# A minibinder against a helical face of a Fusarium autophagy protein

A lone aspartate sat in the middle of a stripe of leucines at this binding site, a negative charge on an otherwise greasy stretch of helix. The target was an autophagy-related protein 16 domain-containing protein from Fusarium, or possibly one domain of it, and the binder was a helical miniprotein of 74 residues. All structures here were models, and each effect was judged from a computed assessment of the interface, with nothing measured.

Target sequence: MSDQRVVIVEVTPPREEYDEQHFLEKEIDLAESKIERLQDKKDRLNERIGKLNHKTKSLTKSNERFEEVLDRSQQEGASRRDLETGLESLKQSRETCLENEKTLLELDLEALGILKKIREWEVYREKLETRQEEMRFEEWMRREEGLRYQDWRKSKYSRD

Starting binder: MSRDELEIFLAEDYLEELAAAPLAQGDNSPETRRKIRRVRRRIRRFKRLNGFLDEEEEEEDEEEEEEEEEEEEE

Modelled complex:
Amino acid sequence: MSDQRVVIVEVTPPREEYDEQHFLEKEIDLAESKIERLQDKKDRLNERIGKLNHKTKSLTKSNERFEEVLDRSQQEGASRRDLETGLESLKQSRETCLENEKTLLELDLEALGILKKIREWEVYREKLETRQEEMRFEEWMRREEGLRYQDWRKSKYSRD
Amino acid sequence: MSRDELEIFLAEDYLEELAAAPLAQGDNSPETRRKIRRVRRRIRRFKRLNGFLDEEEEEEDEEEEEEEEEEEEE
Repeated sequence: MSDQRVVIVEVTPPREEYDEQHFLEKEIDLAESKIERLQDKKDRLNERIGKLNHKTKSLTKSNERFEEVLDRSQQEGASRRDLETGLESLKQSRETCLENEKTLLELDLEALGILKKIREWEVYREKLETRQEEMRFEEWMRREEGLRYQDWRKSKYSRD
Repeated sequence: MSRDELEIFLAEDYLEELAAAPLAQGDNSPETRRKIRRVRRRIRRFKRLNGFLDEEEEEEDEEEEEEEEEEEEE
């Protein structure tokens, strides 16, 4: 029972409840801000993933068609130089696809990590909100007890 | 072990860590479940492109790739 109790609660005993209410409100706001920023980061990352995924799928289809062209050219007797040039171009394009798939894996893992962090902040916020509800119920209980006491006093000293 | 094999092993290990985390367990977020499936599919696809995906994993990759394409169009 230090000066803290006397100074902070201006007559109400819930100085600790006031500090806790203020703490909960600030922490909920902080958690909501963190979640919002993480959601924005995830959305930008998913947009990047989508664009690269589309490009990579398009390139994969082009490589398949080009391989068919090279196969027909070989059957039709194309020069060795032309076939070697085409095969080298196909090889480089396939290497680009492989590099893109590696990048896509890394980006999707990063997005999953962001989702984990979002969930961690959501759980924290839920705990804070549950505590807020408990405090509201405790206040309601105090009011109810106060009203019952007033009713009892009225009935005890009243002629009806 | 090649660099690519090591990277795949590390990605699988990281995915298992993320999927096992209490916050991701039985998660109530469809988005997280879709992303986990997508990451698993990418790992199998990457294995296939590098020549060490077995026959059973190849069948799973093809089925999931079709489903993911439908989801991406949203």

The aspartate was the target's D108, and its neighbors were L104, L105, L109, L112 and L115. The binder laid its first two helices along this stripe, while its acidic third helix reached the target's K57. Each mutant was built on the best design so far, called the reference.

## Along the binder's second helix

L49K was predicted to destabilize the complex severely. The binder's L49 had rested against the target's L98 and E101, and with lysine there the model found no convincing way to dock the chains. Lysine might have paired with E101, but losing the hydrophobic cover on L98 probably mattered more.

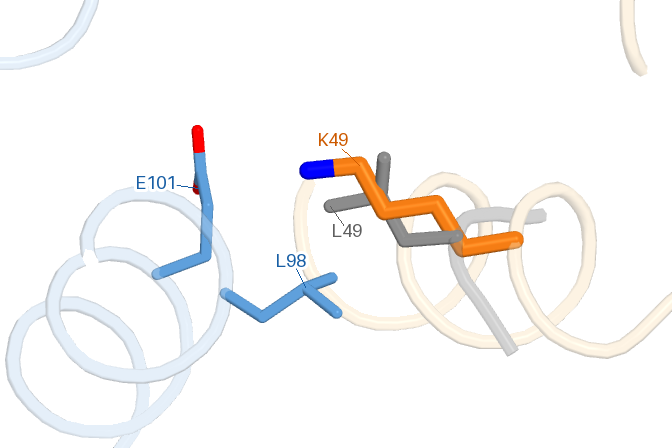
L49K beside the target's L98 and E101, with the old side chain in gray, the new one in orange and target residues in blue. Here and below, any dashes link polar atoms that lie close in one sampled model; the text follows the consensus of the predictions, so the two can differ.

T32F with R38N performed much like the reference in silico. The binder's T32 had only grazed the target's L112 and L115, whereas phenylalanine packed against both. Meanwhile, N38 gave up the arginine's contact with the target's D108, and the binder's R42 stopped packing on that aspartate. A gain and a loss may have cancelled, or neither mattered much. The pair was not kept.

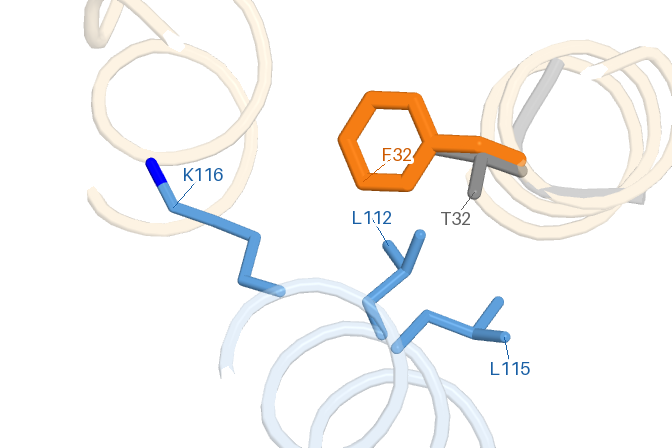
T32F near the target's L112, L115 and K116.

Q25L with K35Q brought a predicted gain. The binder's Q25 had made no lasting contact, but L25 lay against the target's R119 and E120 and hydrogen-bonded to R119 through the backbone. At binder position 35, lysine had formed a salt bridge with the target's D108 and a hydrogen bond to its N46. Glutamine traded these for hydrogen bonds to the side chain and backbone of D108, while still packing on A111, L112 and L115. The binder's R38 now formed a salt bridge with D108, so the charge stayed paired. The credit could not be divided between the mutations, and both entered the reference.

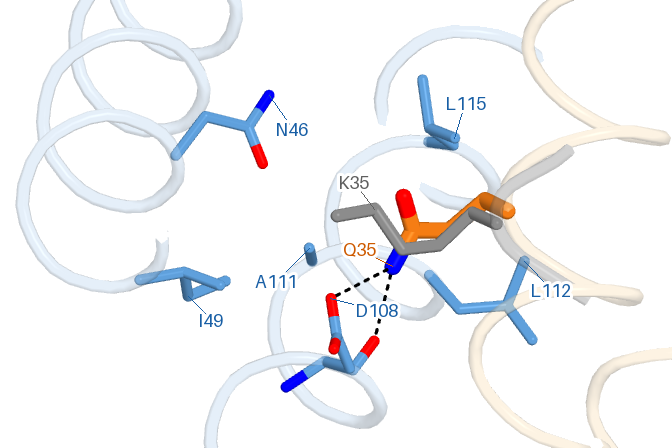
K35Q among the target's N46, D108, A111, L112 and L115.

## The first helix and the leucine stripe

E7F outperformed the reference in silico and was carried forward. The binder's glutamate had formed a salt bridge with the target's K102. Phenylalanine kept the packing on K102 and extended it to L105 and E106, while a few contacts rearranged at the far end of the site. Lysine and glutamate have nonpolar stems, and covering those along with a leucine was apparently worth more than an exposed ion pair.

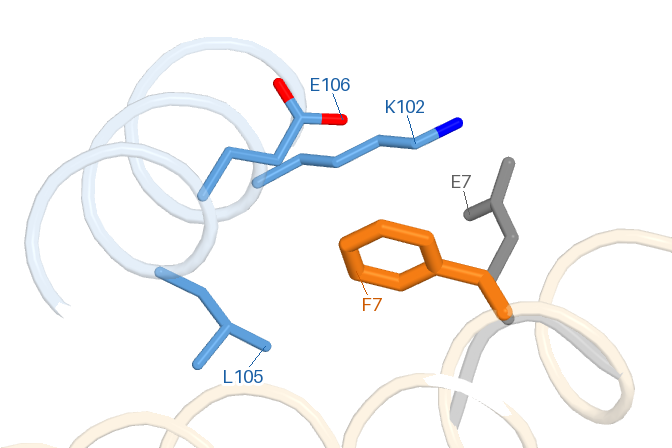
E7F beside the target's K102, L105 and E106.

L15E with E17N was computed to be unfavorable, and the reference stood. The binder's L15 had brushed the target's L109 and L112, while E15 only skimmed L109. N17 lost the backbone hydrogen bond that E17 had made to the target's K116. A carboxylate beside leucines was a plausible culprit, though the two mutations were not separated.

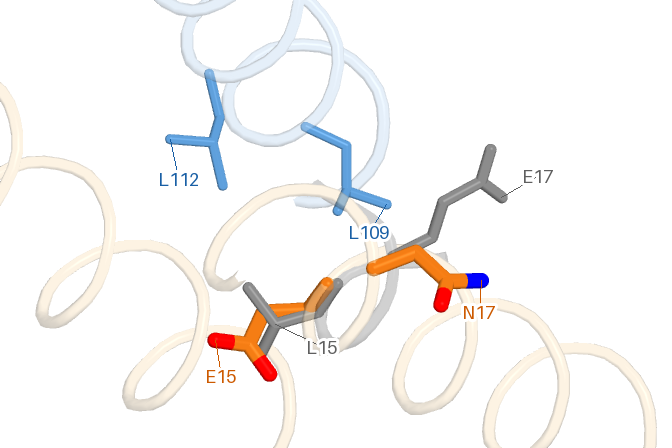
The L15E and E17N mutant, seen near the target's L109 and L112.

L15F was predicted to stabilize the complex and became part of the reference. Where leucine had hardly reached the target's L109 and L112, the larger ring packed on both, suggesting that it filled spare hydrophobic space. Nearby, the binder's A21 settled on the target's K116, and its loop residues G26 and D27 engaged R119. The hydrogen bond from the binder's E17 to K116 was lost, as was the contact of L25 with the target's V123.

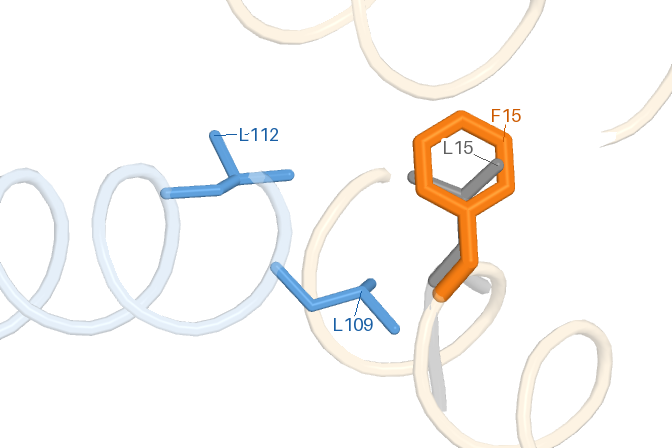
L15F next to the target's L109 and L112.

## In and around the central contact

R41T made no appreciable difference to the prediction and was set aside. Neither side chain at this binder position held a contact with the target, so the arginine's charge seemed dispensable.

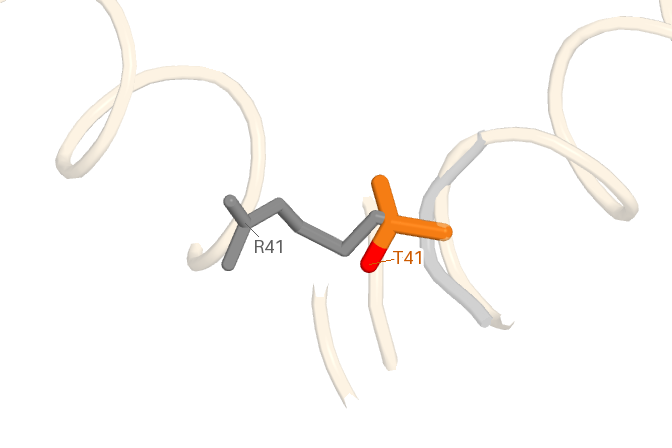
R41T, with no target residue close enough to draw.

Y14M with T32Y underperformed badly in silico. The binder's Y14 had packed on the target's L109, but methionine made only a glancing contact with L112. The whole binder adopted another pose, in which position 32, formerly near the target's L112 and L115, lay against L98 and K102. Those new contacts reflected a displaced binder, and either mutation could have caused the move. The reference was retained.

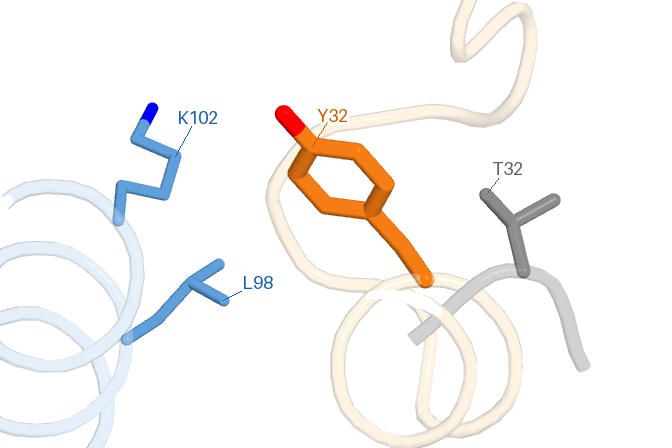
T32Y near the target's L98 and K102, with the old binder laid onto the new pose.

V39Y produced a large predicted loss and was dropped. The binder's valine had fitted against the target's D108 and L109, whereas tyrosine kept only D108. Farther off, the binder's G26 lost its hydrogen bond to the target's R119, and R45 no longer packed on E101. Tyrosine was probably too bulky for this central position and disturbed how the helix sat.

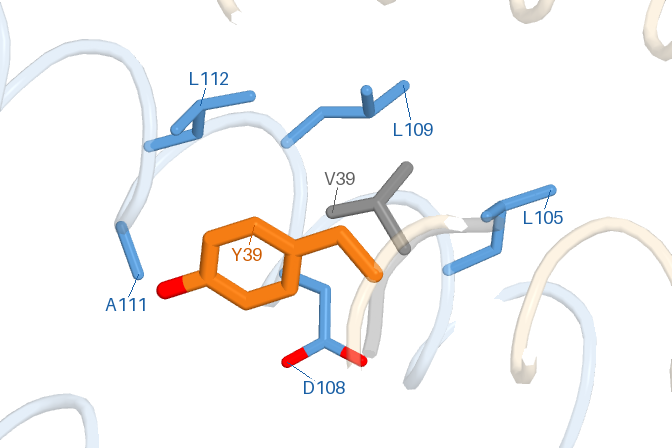
V39Y among the target's L105, D108, L109, A111 and L112.

A11S with R41T left the computed interface about as favorable as before. Serine at binder position 11, like alanine, just skirted the target's L105 and L109, and position 41 again made no steady contact. Neither mutation was adopted.

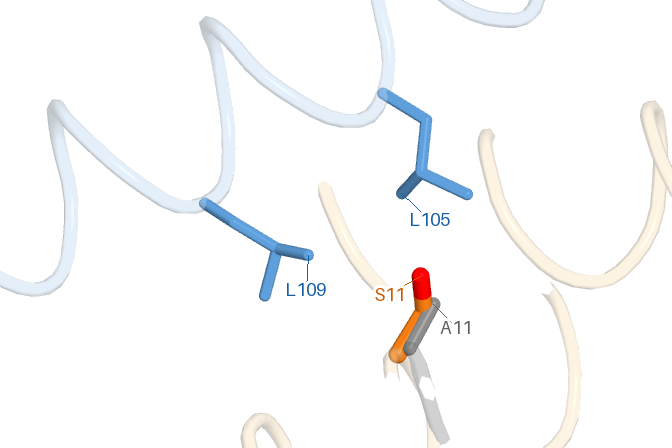
A11S near the target's L105 and L109.

## The flanks of the leucine stripe

N50H was essentially neutral in silico and was not retained. Asparagine and histidine at this binder position both lay at the fringe of the target's L98, so the ring found little to add.

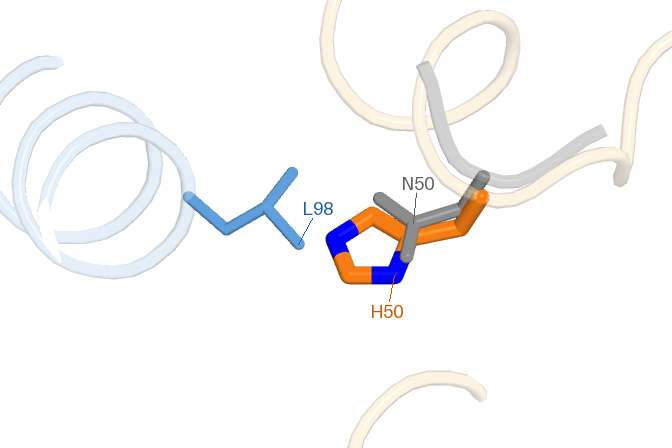
N50H beside the target's L98.

A11S alone also gave no clear predicted change, and the reference stayed as it was. The binder's light touch on the target's L105 and L109 persisted, and its F46 picked up a contact with E101. A small hydroxyl seemed to be tolerated here without being useful.

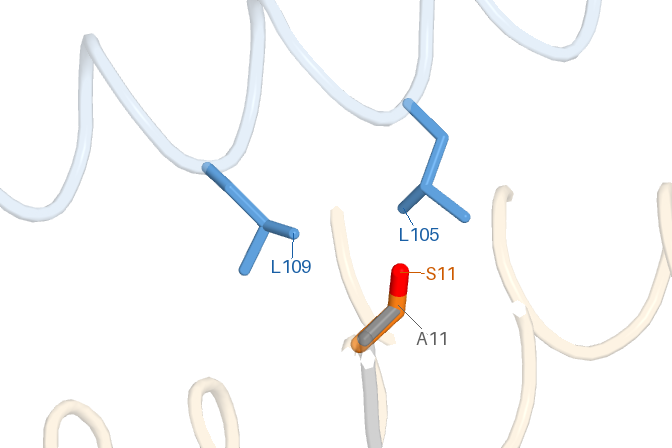
A11S on its own, with the target's L105 and L109.

T32H was computed to be strongly unfavorable and was discarded. The binder again changed pose, carrying position 32 from the edge of the target's L112 and L115 over to L98. Here a single mutation was enough. Size alone was an unlikely explanation, since phenylalanine had been accommodated, albeit alongside R38N in an earlier reference. Histidine and tyrosine both have polar groups on their rings, which may have been poorly suited to a spot between leucines.

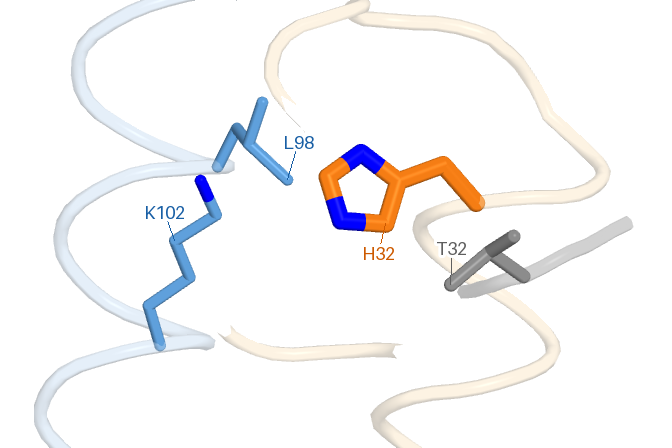
T32H near the target's L98 and K102, with the old binder superposed on the new pose.

D4P neither outperformed nor underperformed the reference in silico, and it was left out. The binder's D4 had made only passing contact with the target's K102, and proline made none that held. Proline is often tolerated at the start of a helix, which may explain the lack of a penalty.

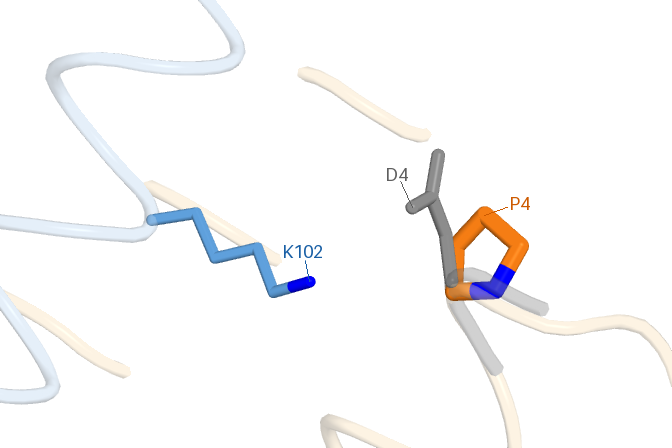
D4P near the target's K102.

## The acidic third helix

E63A had no evident computed effect and was not taken up. Neither glutamate nor alanine at this binder position engaged the target, and one charge fewer in so acidic a segment probably changed little.

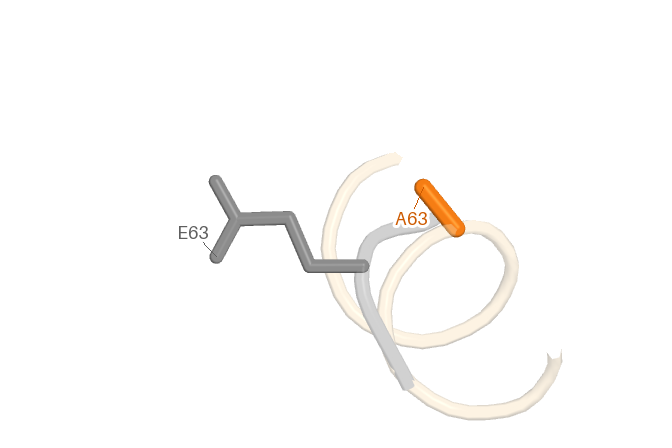
E63A, with the old binder laid onto the new pose and no target residue near enough to show.

E58V with E68Q likewise came out level with the reference in silico. Binder position 58 had no stable contact before or after, and Q68 lost only the glutamate's faint approach to the target's K57. These acids appeared to contribute little, and the pair was not kept.

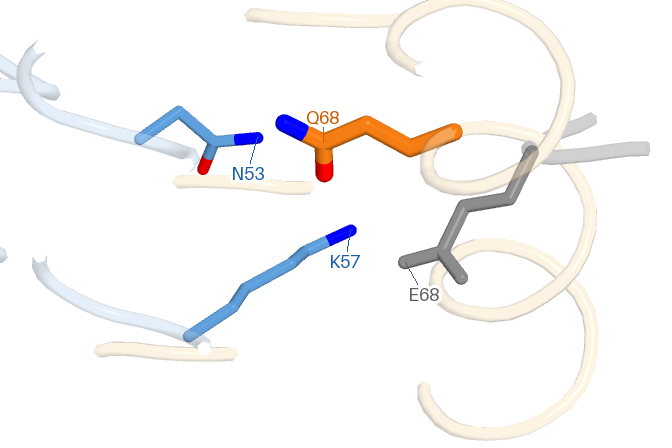
E68Q near the target's N53 and K57.

## The polar contacts around D108

Q35P with R42V was predicted to destabilize the complex greatly. Proline at binder position 35 lost glutamine's hydrogen bonds to the target's D108 and its packing, leaving a slight touch on L112. The binder's R42 had hydrogen-bonded to the target's N53, formed salt bridges with E101 and D108, and packed on L104, L105 and D108. Valine kept only L105. The binder's L25 also let go of the target's R119 and E120. Both the stripped polar network and a proline within a helix were likely costs, but their shares could not be told apart. The mutant was rejected.

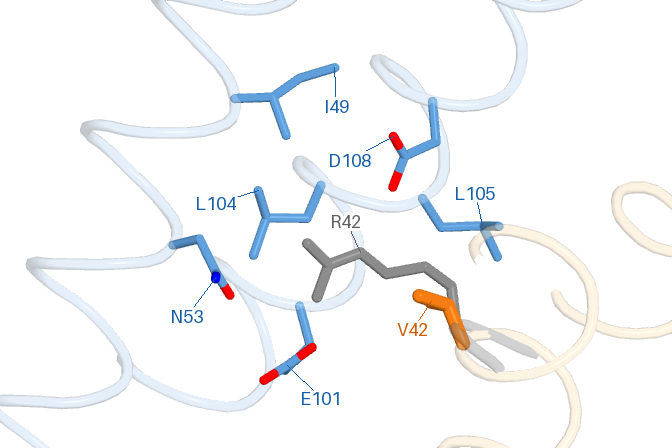
R42V among the target's N53, E101, L104, L105 and D108.

## What the target asked of a binder

The best design carried E7F, L15F, Q25L and K35Q. It far outperformed the starting binder in silico, and its interface was modelled with confidence.

Final binder: MSRDELFIFLAEDYFEELAAAPLALGDNSPETRRQIRRVRRRIRRFKRLNGFLDEEEEEEDEEEEEEEEEEEEE

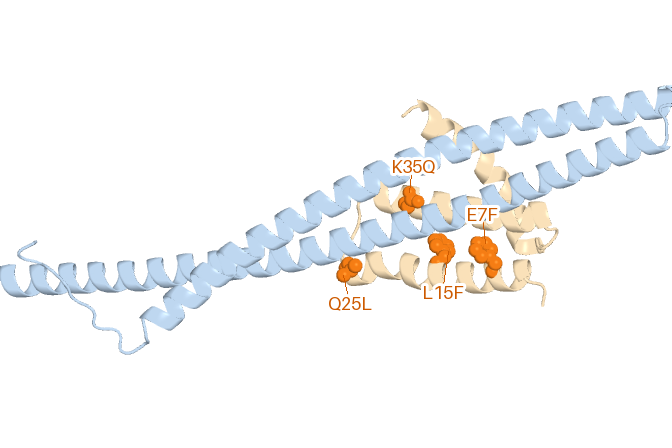
The final complex, with the target in pale blue, the binder in pale orange and the side chains that differ from the start as orange spheres.

The predictions favored broad hydrophobic coverage of the target's leucine stripe. Phenylalanine suited binder position 7, over the target's K102, L105 and E106, and position 15, over L109 and L112. The binder's Y14, L18, I36 and I43 lined the same stripe. Position 39 was better served by a compact valine, and position 49 by leucine against the target's L98.

Around the target's D108, the favored design used long polar side chains that could both bond and pack: glutamine at binder position 35 and arginines at 38 and 42, with R42 and R45 pairing with the target's E101. At the end of the site, the binder's L25 and the loop after it held the target's R119. The support for Q35, R42 and L25 came from paired mutations, so their individual worth remained uncertain.

Binder positions 4, 11, 41, 50, 58, 63 and 68 were indifferent to the substitutions tried. The predictions argued against lysine at 49, a bulky ring at 39 and a polar ring at 32, and, less directly, against an acid at 15 or removing the side chains that surrounded the target's D108.